# Fitting an antibody to a DUF2442 protein

How does an antibody hold a surface where greasy side chains sit right beside charged ones? Covering nonpolar groups usually pays, but covering a charge costs energy unless a partner replaces the water it loses. That is the problem at this site on a DUF2442 domain-containing protein from Ruminococcus.

The target sequence: MKTVISVQPLSNYRLLLEFDNGEKRIGDISPLLAKPVFTFLKDTVFFNAVYIECGAVTWKDQNGNEVDICPDKLYMDSVPA

The starting antibody's variable domains: VH: EVQLVQSGAEVKKPGSSVKVSCKASGYTVTNADMHWVRQAPGQSLEWIGYIYAGLGDMDYNQKFKNRATLTVDNPTNTAYMELSSLRSEDTAFYYCVNAYYGRDYWGQGTLVTVSS VL: DIQLTQSPSTLSASVGDRVTITCRASESIIYSRINYLTWFQQKPGKAPKLLMYAASTLASGVPSRFSGSGSGTEFTLTISSLQPDDFATYYCQQLYEYPLSFGQGTKVEVK

Computed backbone of the complex, before any changes:
């Protein structure tokens, strides 16, 4: 199981990720914006407030709820930086 | 204050098309999802689709994919829902909805009656 | 696609009664510990009004006699002491996946 140890928001709904295996990768979040659960991220104020909780990329939605992405899925869907 | 004001009721014949307008105020219509929902008289609600014009993002309920077209006219801050090849079962109230998690604003509804 | 089934379809009640409406989803609608279930109230001739989101969080201006519970696939809307303003039809909606879908409705009417 991969875990994320650092995250930095980039332009166009992308993330710069560092995983616990030392790899740095670019994650493109824009496909997820077409899912209702991630609709709040269309607002870049929310997108840019990304953080790591328990090794997962996490955001707080407009109601304060924590929404995350499975680190293994994010690793598989990202590309080398 | 967000408000959504829809065009008036329409009576249509089977096989024709209808275009319902939804004029928004209190926000810029291209900067949020606009959903469309319908409700046949005495029945439940049915989701048609959404459009987020500023991101070029939209999706349709498969039931309507070949008949419904969602658009936005930015200069007038107005959203449109067009439904073609009308049938009697398309008789319903049609609503535009600016729904943001924890809040929603609904248009007043537009009755579309399809009869021969 | 996710189907929502409400029960009962119609419920007769008196002012002061405790009213319970259930909504069952055909598959789980939880993500990141959030239940993506919304409740609406609708009166004749009017657009639906948001009551509750995230299964249990009251929308702004909704009286505290309304409460929600449940998780995953089974959800309950409760009115602790029915008031005259509460005679209406209630719908659940899922916001977990497209197409968005609604329950068939529960009409709460005067006994």
């Amino acid at each position: 199981m991969k875990t994320v140890i650092s995250v930095q928001p980039l332009s166009n709904y992308r993330l710069l990720l560092e995983f616990d295996n030392g790899e740095k990768r670019i994650g493109d979040i824009s496909p997820l914006l077409a899912k209702p659960v991630f609709t709040f991220l269309k607002d870049t104020v929310f997108f840019n407030a990304v953080y790591i909780e328990c090794g997962a990329v996490t955001w707080k939605d407009q109601n304060g709820n924590e929404v995350d992405i499975c680190p293994d899925k994010l690793y598989m869907d990202s590309v080398p930086a | 204050e967000v408000q959504l004001v829809q065009s008036g009721a329409e009576v249509k014949k089977p096989g024709s098309s209808v275009k319902v307008s939804c004029k928004a105020s209190g926000y810029t219509v291209t900067n949020a999802d606009m959903h469309w929902v319908r409700q046949a008289p005495g029945q439940s609600l049915e989701w048609i689709g959404y459009i987020y014009a500023g991101l070029g993002d939209m999706d349709y309920n498969q039931k309507f994919k070949n008949r419904a077209t969602l658009t936005v006219d930015n200069p007038t801050n107005t959203a449109y829902m067009e439904l073609s090849s009308l049938r009697s079962e398309d008789t319903a109230f049609y609503y535009c909805v600016n729904a943001y998690y924890g809040r929603d604003y609904w248009g007043q509804g537009t009755l579309v009656t399809v009869s021969s | 696609d996710i189907q929502l089934t409400q029960s009962p379809s119609t419920l007769s009640a008196s002012v002061g009664d405790r009213v319970t409406i259930t909504c069952r989803a055909s598959e789980s609608i939880i993500y990141s510990r959030i239940n993506y279930l919304t409740w609406f109230q609708q009166k004749p001739g009017k657009a639906p009004k948001l009551l509750m989101y995230a299964a249990s969080t009251l929308a702004s201006g909704v009286p505290s006699r309304f409460s929600g519970s449940g998780s995953g696939t089974e959800f309950t809307l409760t009115i602790s002491s029915l008031q005259p303003d509460d005679f209406a039809t209630y719908y659940c909606q899922q916001l977990y996946e497209y197409p968005l879908s609604f329950g068939q409705g529960t009409k709460v009417e005067v006994k």

The structures and binding outcomes here are all predictions, with no affinity measurements behind them. Numbering runs sequentially along each chain and follows no antibody scheme.

At the outset, the heavy chain surrounds target Lys42 and reaches Gln62 and Asn63. The light chain covers the target from Ala34 to Phe38, along with Asn65, Val67 and Asp68. Each variant is built on the current lead and compared with it.

1. What happens when heavy-chain D33N, Y50K and Y100K join light-chain L100D? The combination is predicted to be severely damaging. Heavy-chain Asp33 loses the charge behind its salt bridge to target Lys42, and Lys50 brings a positive charge nearby. Heavy-chain Tyr100 and light-chain Leu100, which rested on target Gln62 and Pro36 respectively, also become charged. No reliable binding arrangement emerges, and no swap can be singled out.

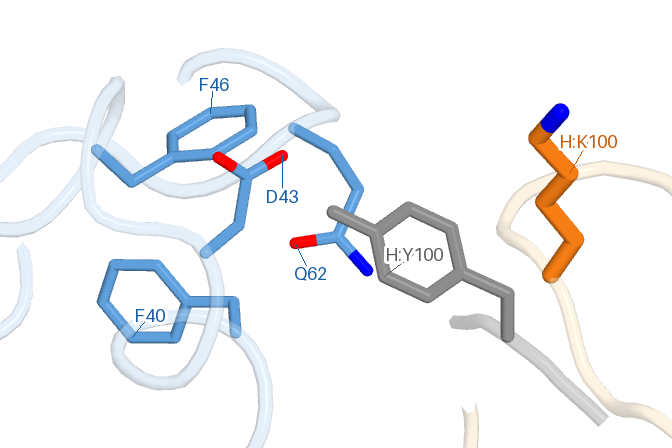
Heavy-chain Y100K laid onto the earlier pose beside target Phe40, Asp43, Phe46 and Gln62, with the old side chain gray, the new one orange and target residues blue. Dashes in these pictures mark polar contacts in a single prediction; some don't hold up in repeat predictions, and the text doesn't count them.

2. How about heavy-chain Y100G with light-chain S32Q, I34V and L95E? The predicted effect is strongly negative. Glycine removes the ring that met target Gln62, and valine shortens the side chain against target Asn65. Glutamine may be too long to copy light-chain Ser32's hydrogen bonds to the side chain and backbone of target Asp68. With the complex now uncertain, these remain suspicions.

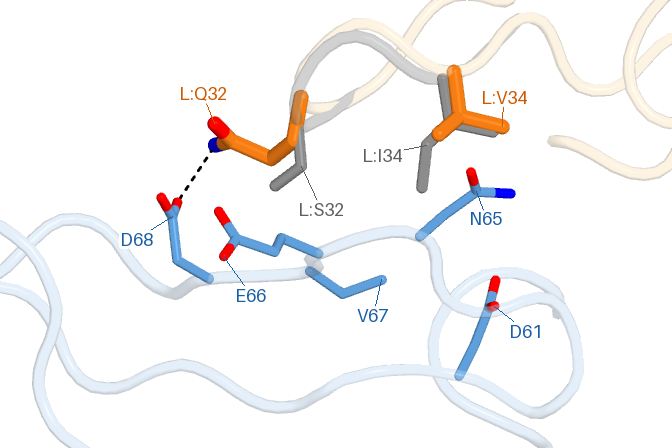
Light-chain S32Q and I34V with target Asp61, Asn65, Glu66, Val67 and Asp68.

3. What does light-chain I30E do alone? It is predicted to be harmful. Neither residue touches the target consistently, so contacts offer no explanation. Isoleucine might help shape the CDR-L1 loop, which carries Tyr31 and Ser32.

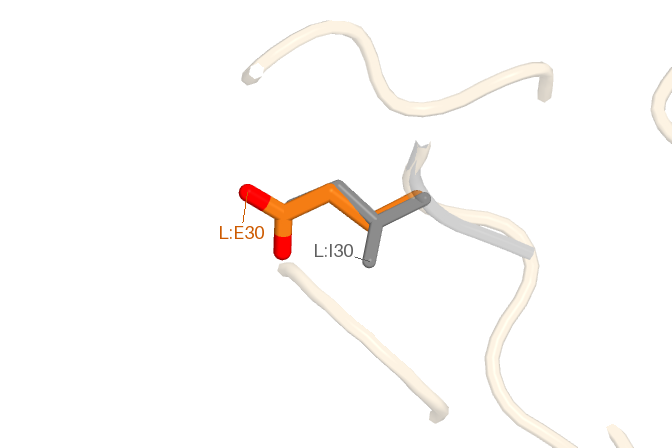
Light-chain I30E, with the old binder laid onto the new pose and no target residue close enough to draw.

4. And light-chain L95I, which simply moves a branch? The predicted effect is negative. Leucine, in CDR-L3, only grazes target Pro36 and Val37, while isoleucine settles against Val37. Heavy-chain Asp57 and Tyr100 also gain packing on target Lys42 and Asn63 respectively. These gains don't explain the decline, though branching nearer the backbone may suit the loop less well.

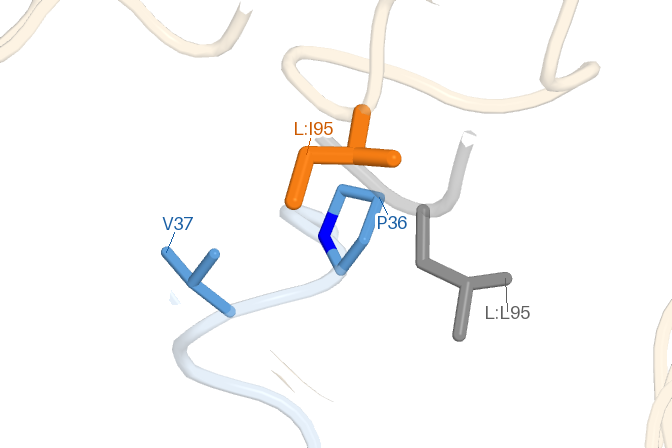
Light-chain L95I with target Pro36 and Val37.

5. How does heavy-chain Y52T fare in CDR-H2? This swap is predicted to be damaging. Tyrosine lies against target Lys42, whereas threonine makes no lasting contact. A broad ring can cover a lysine's hydrocarbon stem, and threonine is probably too short for the job.

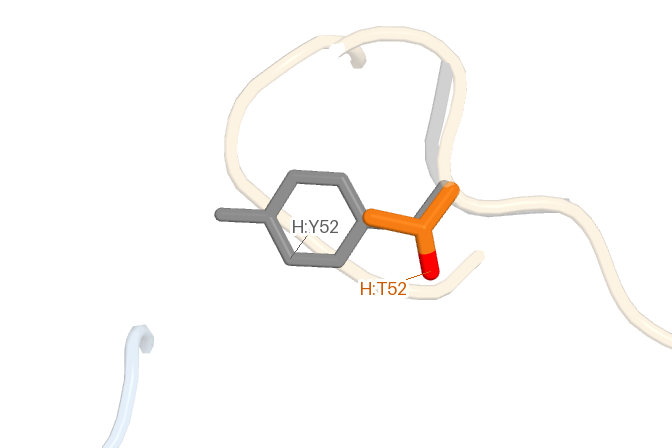
Heavy-chain Y52T, with the old binder laid onto the new pose and no target residue close enough to draw.

6. What comes of pairing light-chain L95Q and L100W? Together they are predicted to be very harmful. Both leucines sit near target Pro36, with Leu100 making the firmer contact. Tryptophan may crowd that spot, but the model cannot place this variant with confidence, and the glutamine could also contribute.

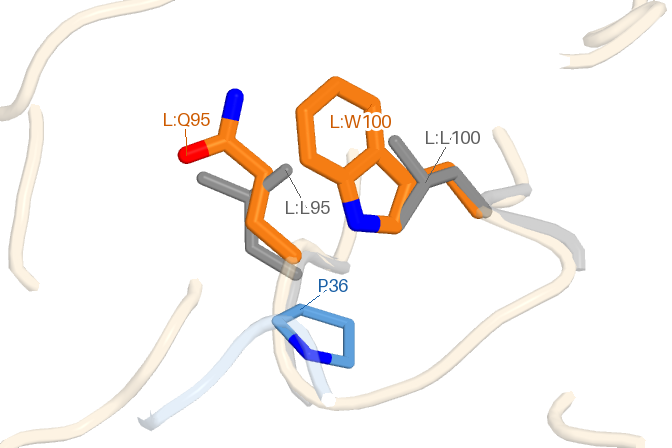
Light-chain L95Q and L100W laid onto the earlier pose beside target Pro36.

7. What about heavy-chain D57Y with light-chain S32K, Y96V and L100S? The predicted effect is sharply negative. The swaps remove a heavy-chain salt bridge to target Lys42, replace the serine bonded to target Asp68, and shrink the light-chain residues around target Pro36. Lysine might seem a natural partner for Asp68, but no dependable complex forms to show such a pairing.

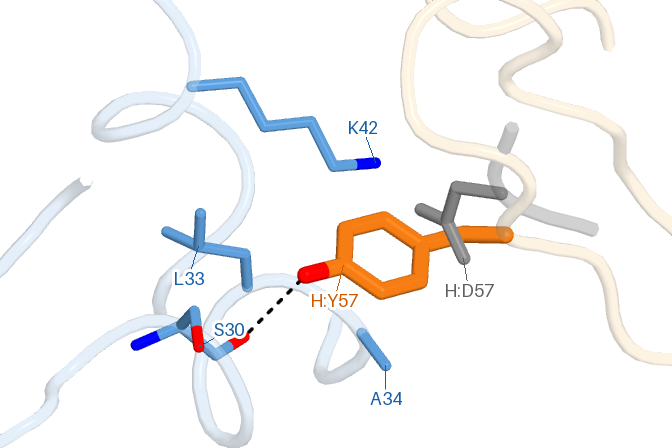
Heavy-chain D57Y with target Ser30, Leu33, Ala34 and Lys42.

8. What follows from heavy-chain Y101P plus light-chain L95E? The pair is predicted to be advantageous and becomes the current lead. In CDR-H3, tyrosine leaned on target Asn63, while proline only brushes Gln62 and Asn63. Light-chain Glu95 skims target Pro36 and Val37 much as leucine did. Proline may stiffen its loop in a useful shape, but the credit cannot be divided. L95E also appeared in variant 2, a reminder that a group's result says little about each member.

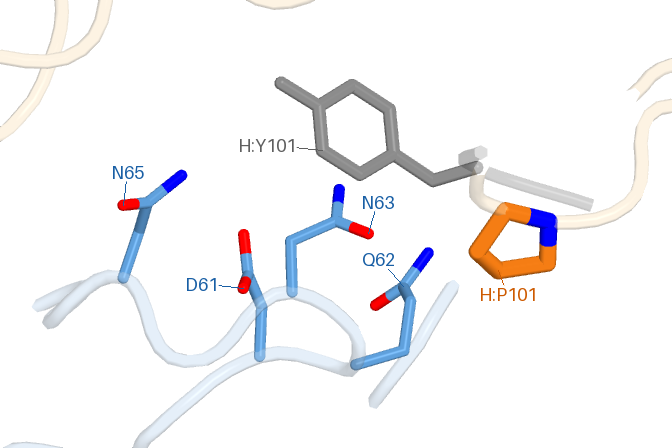
Heavy-chain Y101P with target Asp61, Gln62, Asn63 and Asn65.

9. How do light-chain Y36R and E95M compare with this lead? They are predicted to be harmful. Arginine still rests on target Val37, as tyrosine did, and methionine keeps glutamate's glancing contact with Pro36 and Val37. The contacts hardly distinguish the designs, although a charged arginine may be a poorer neighbor for valine.

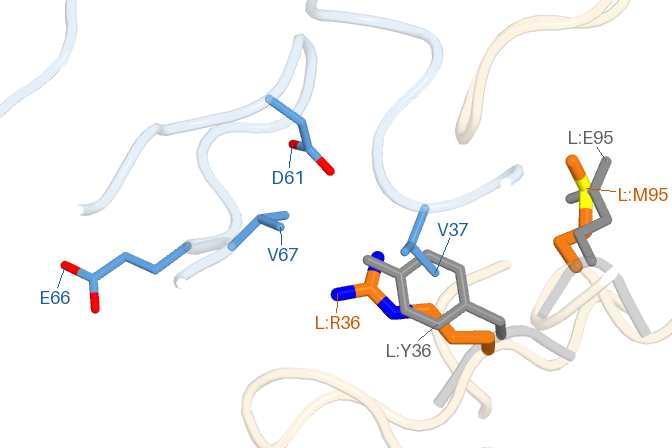
Light-chain Y36R and E95M with target Val37, Asp61, Glu66 and Val67.

10. And light-chain Y36M by itself? It is predicted to be highly damaging. Tyr36 covered target Val37, and with methionine the antibody has no convincing placement. Being nonpolar seems insufficient here. The position may need a flat, rigid ring, which both methionine and arginine lack.

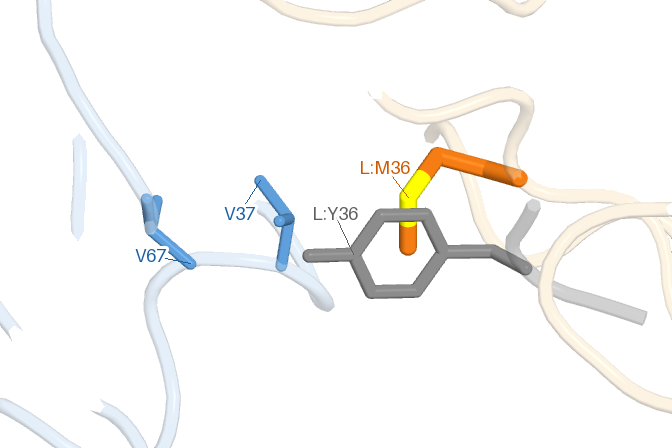
Light-chain Y36M with target Val37 and Val67.

11. What does heavy-chain D57L do in CDR-H2? It is predicted to be helpful, and it is carried forward. Aspartate formed a salt bridge with target Lys42, while leucine nestles against both Leu33 and Lys42. Light-chain Tyr98 loses its contact with target Ala34. Covering nonpolar surface probably outweighs this salt bridge, especially with heavy-chain Asp33 available to pair with the lysine. The tyrosine in variant 7 came with other swaps, so it offers no clean comparison.

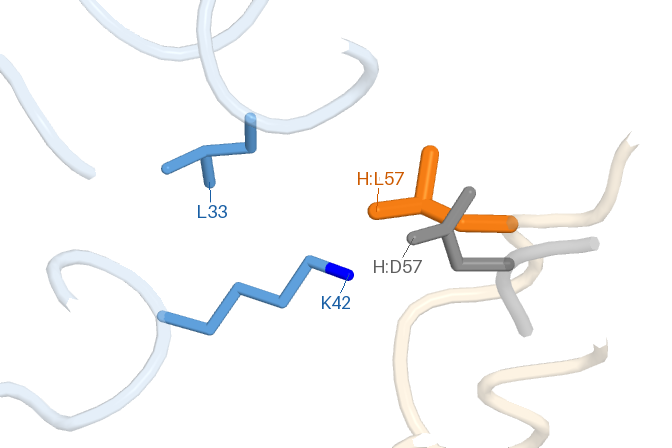
Heavy-chain D57L with target Leu33 and Lys42.

12. What of heavy-chain G54P, M58L and D104Q with light-chain A59Q? The predicted effect is positive, and all four enter the current lead. None of these positions holds a steady target contact before or after. However, heavy-chain Leu57 gains target Ala34, and both it and heavy-chain Leu55 leave target Lys42. That suggests CDR-H2 has shifted, though no single swap can claim the benefit.

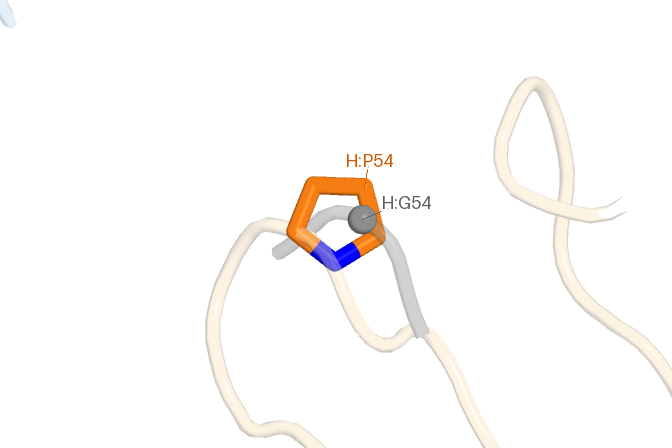
Heavy-chain G54P, with no target residue close enough to draw.

13. How does heavy-chain D33Y do alongside light-chain Y96T? The prediction is that they are extremely harmful, leaving no trustworthy complex. In the current lead, heavy-chain Asp33 hydrogen-bonds to target Thr39 as well as pairing with Lys42, and a bulky, neutral tyrosine is unlikely to replace that arrangement. Light-chain Tyr96 only skirts target Pro36 and Val37, but its loss may matter too.

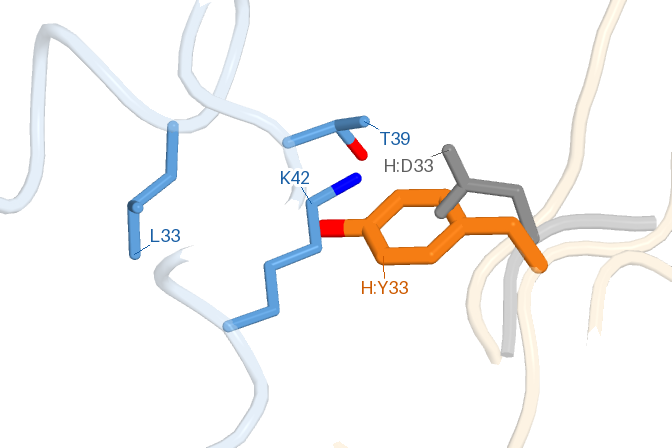
Heavy-chain D33Y laid onto the earlier pose beside target Leu33, Thr39 and Lys42.

14. What happens with light-chain E97D and Y98M in CDR-L3? The predicted effect is heavily negative. Aspartate grazes target Pro36 as glutamate did, and methionine takes over tyrosine's packing there, so the contacts don't account for the drop. Aromatic rings often stack well on proline, which makes the lost tyrosine a plausible but unproven cause.

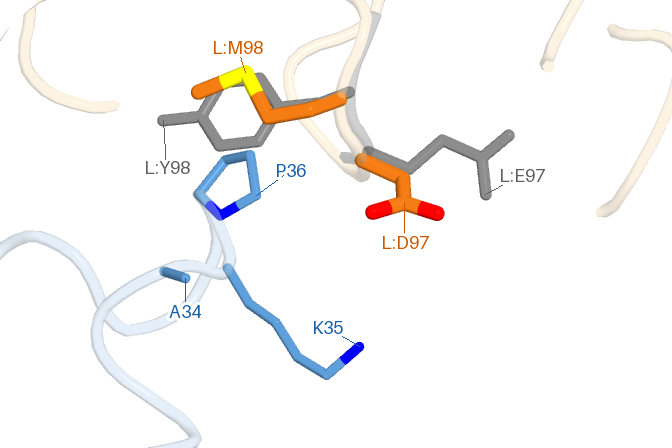
Light-chain Y98M and E97D with target Ala34, Lys35 and Pro36.

15. What does light-chain T57G do in CDR-L2? It is predicted to be advantageous and is kept. Neither residue steadily touches the target, yet heavy-chain Tyr100 gains a hydrogen bond to target Asp43, and heavy-chain Pro101 now meets target Phe40 and Phe46. Removing the threonine side chain may let CDR-H3 settle differently.

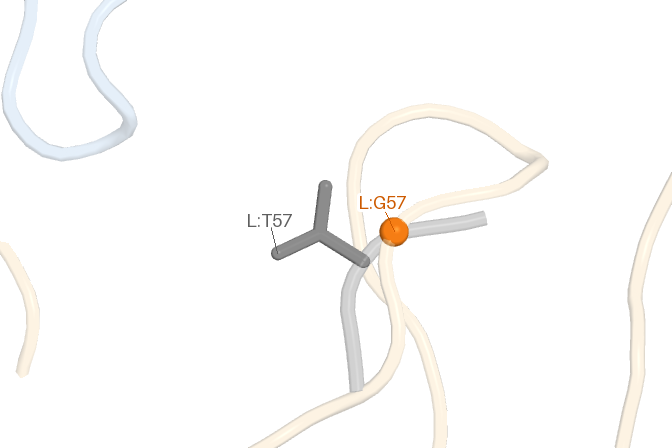
Light-chain T57G, with no target residue close enough to draw.

Variant 15 is the best design overall, with a confidently modelled interface and a large predicted improvement over the start. It carries heavy-chain G54P, D57L, M58L, Y101P and D104Q, plus light-chain T57G, A59Q and L95E.

Its sequence: VH: EVQLVQSGAEVKKPGSSVKVSCKASGYTVTNADMHWVRQAPGQSLEWIGYIYAPLGLLDYNQKFKNRATLTVDNPTNTAYMELSSLRSEDTAFYYCVNAYPGRQYWGQGTLVTVSS VL: DIQLTQSPSTLSASVGDRVTITCRASESIIYSRINYLTWFQQKPGKAPKLLMYAASGLQSGVPSRFSGSGSGTEFTLTISSLQPDDFATYYCQQEYEYPLSFGQGTKVEVK

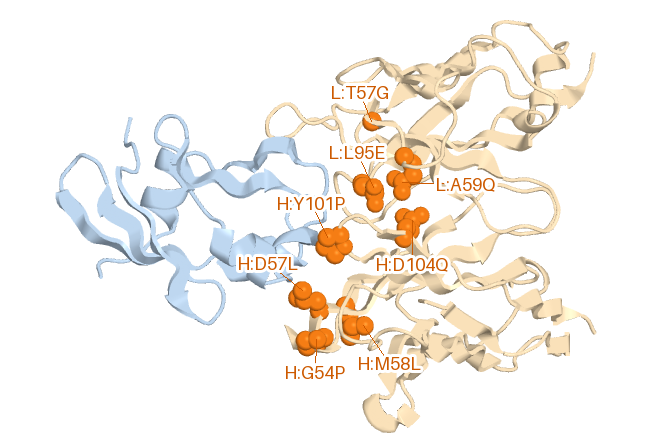
The whole final complex, with the target pale blue, the binder pale orange and side chains that differ from the start as orange spheres.

So what does this target want? On the heavy chain, the predictions favor an acid at position 33 for target Thr39 and Lys42, and a ring at 52 against that lysine. Leucines at 55 and 57 cover the patch formed by target Tyr13, Leu33 and Ala34. Heavy-chain Tyr100 offers target Asp43 a hydrogen bond, while compact Pro101 fits against target Phe40, Phe46 and Gln62.

On the light chain, the favored design puts Tyr31 on target Val37, Phe38 and Val67, with Tyr31 and the small, polar Ser32 hydrogen-bonding to target Asp68. Light-chain Tyr36 covers target Val37, and Tyr98 and Leu100 meet target Pro36. Light-chain Ile34 and Tyr53 rest on target Asn65 and Asn63 respectively. Several of these residues were changed only in groups or never, so their individual importance is less certain.

The predictions argue most directly against losing the rings at heavy-chain 52 and light-chain 36, and against glutamate at light-chain 30 or isoleucine at light-chain 95. They also caution against changing several contact residues at once. They do favor leucine over a salt bridge at heavy-chain 57, and glycine at light-chain 57, which appears to help from outside the interface.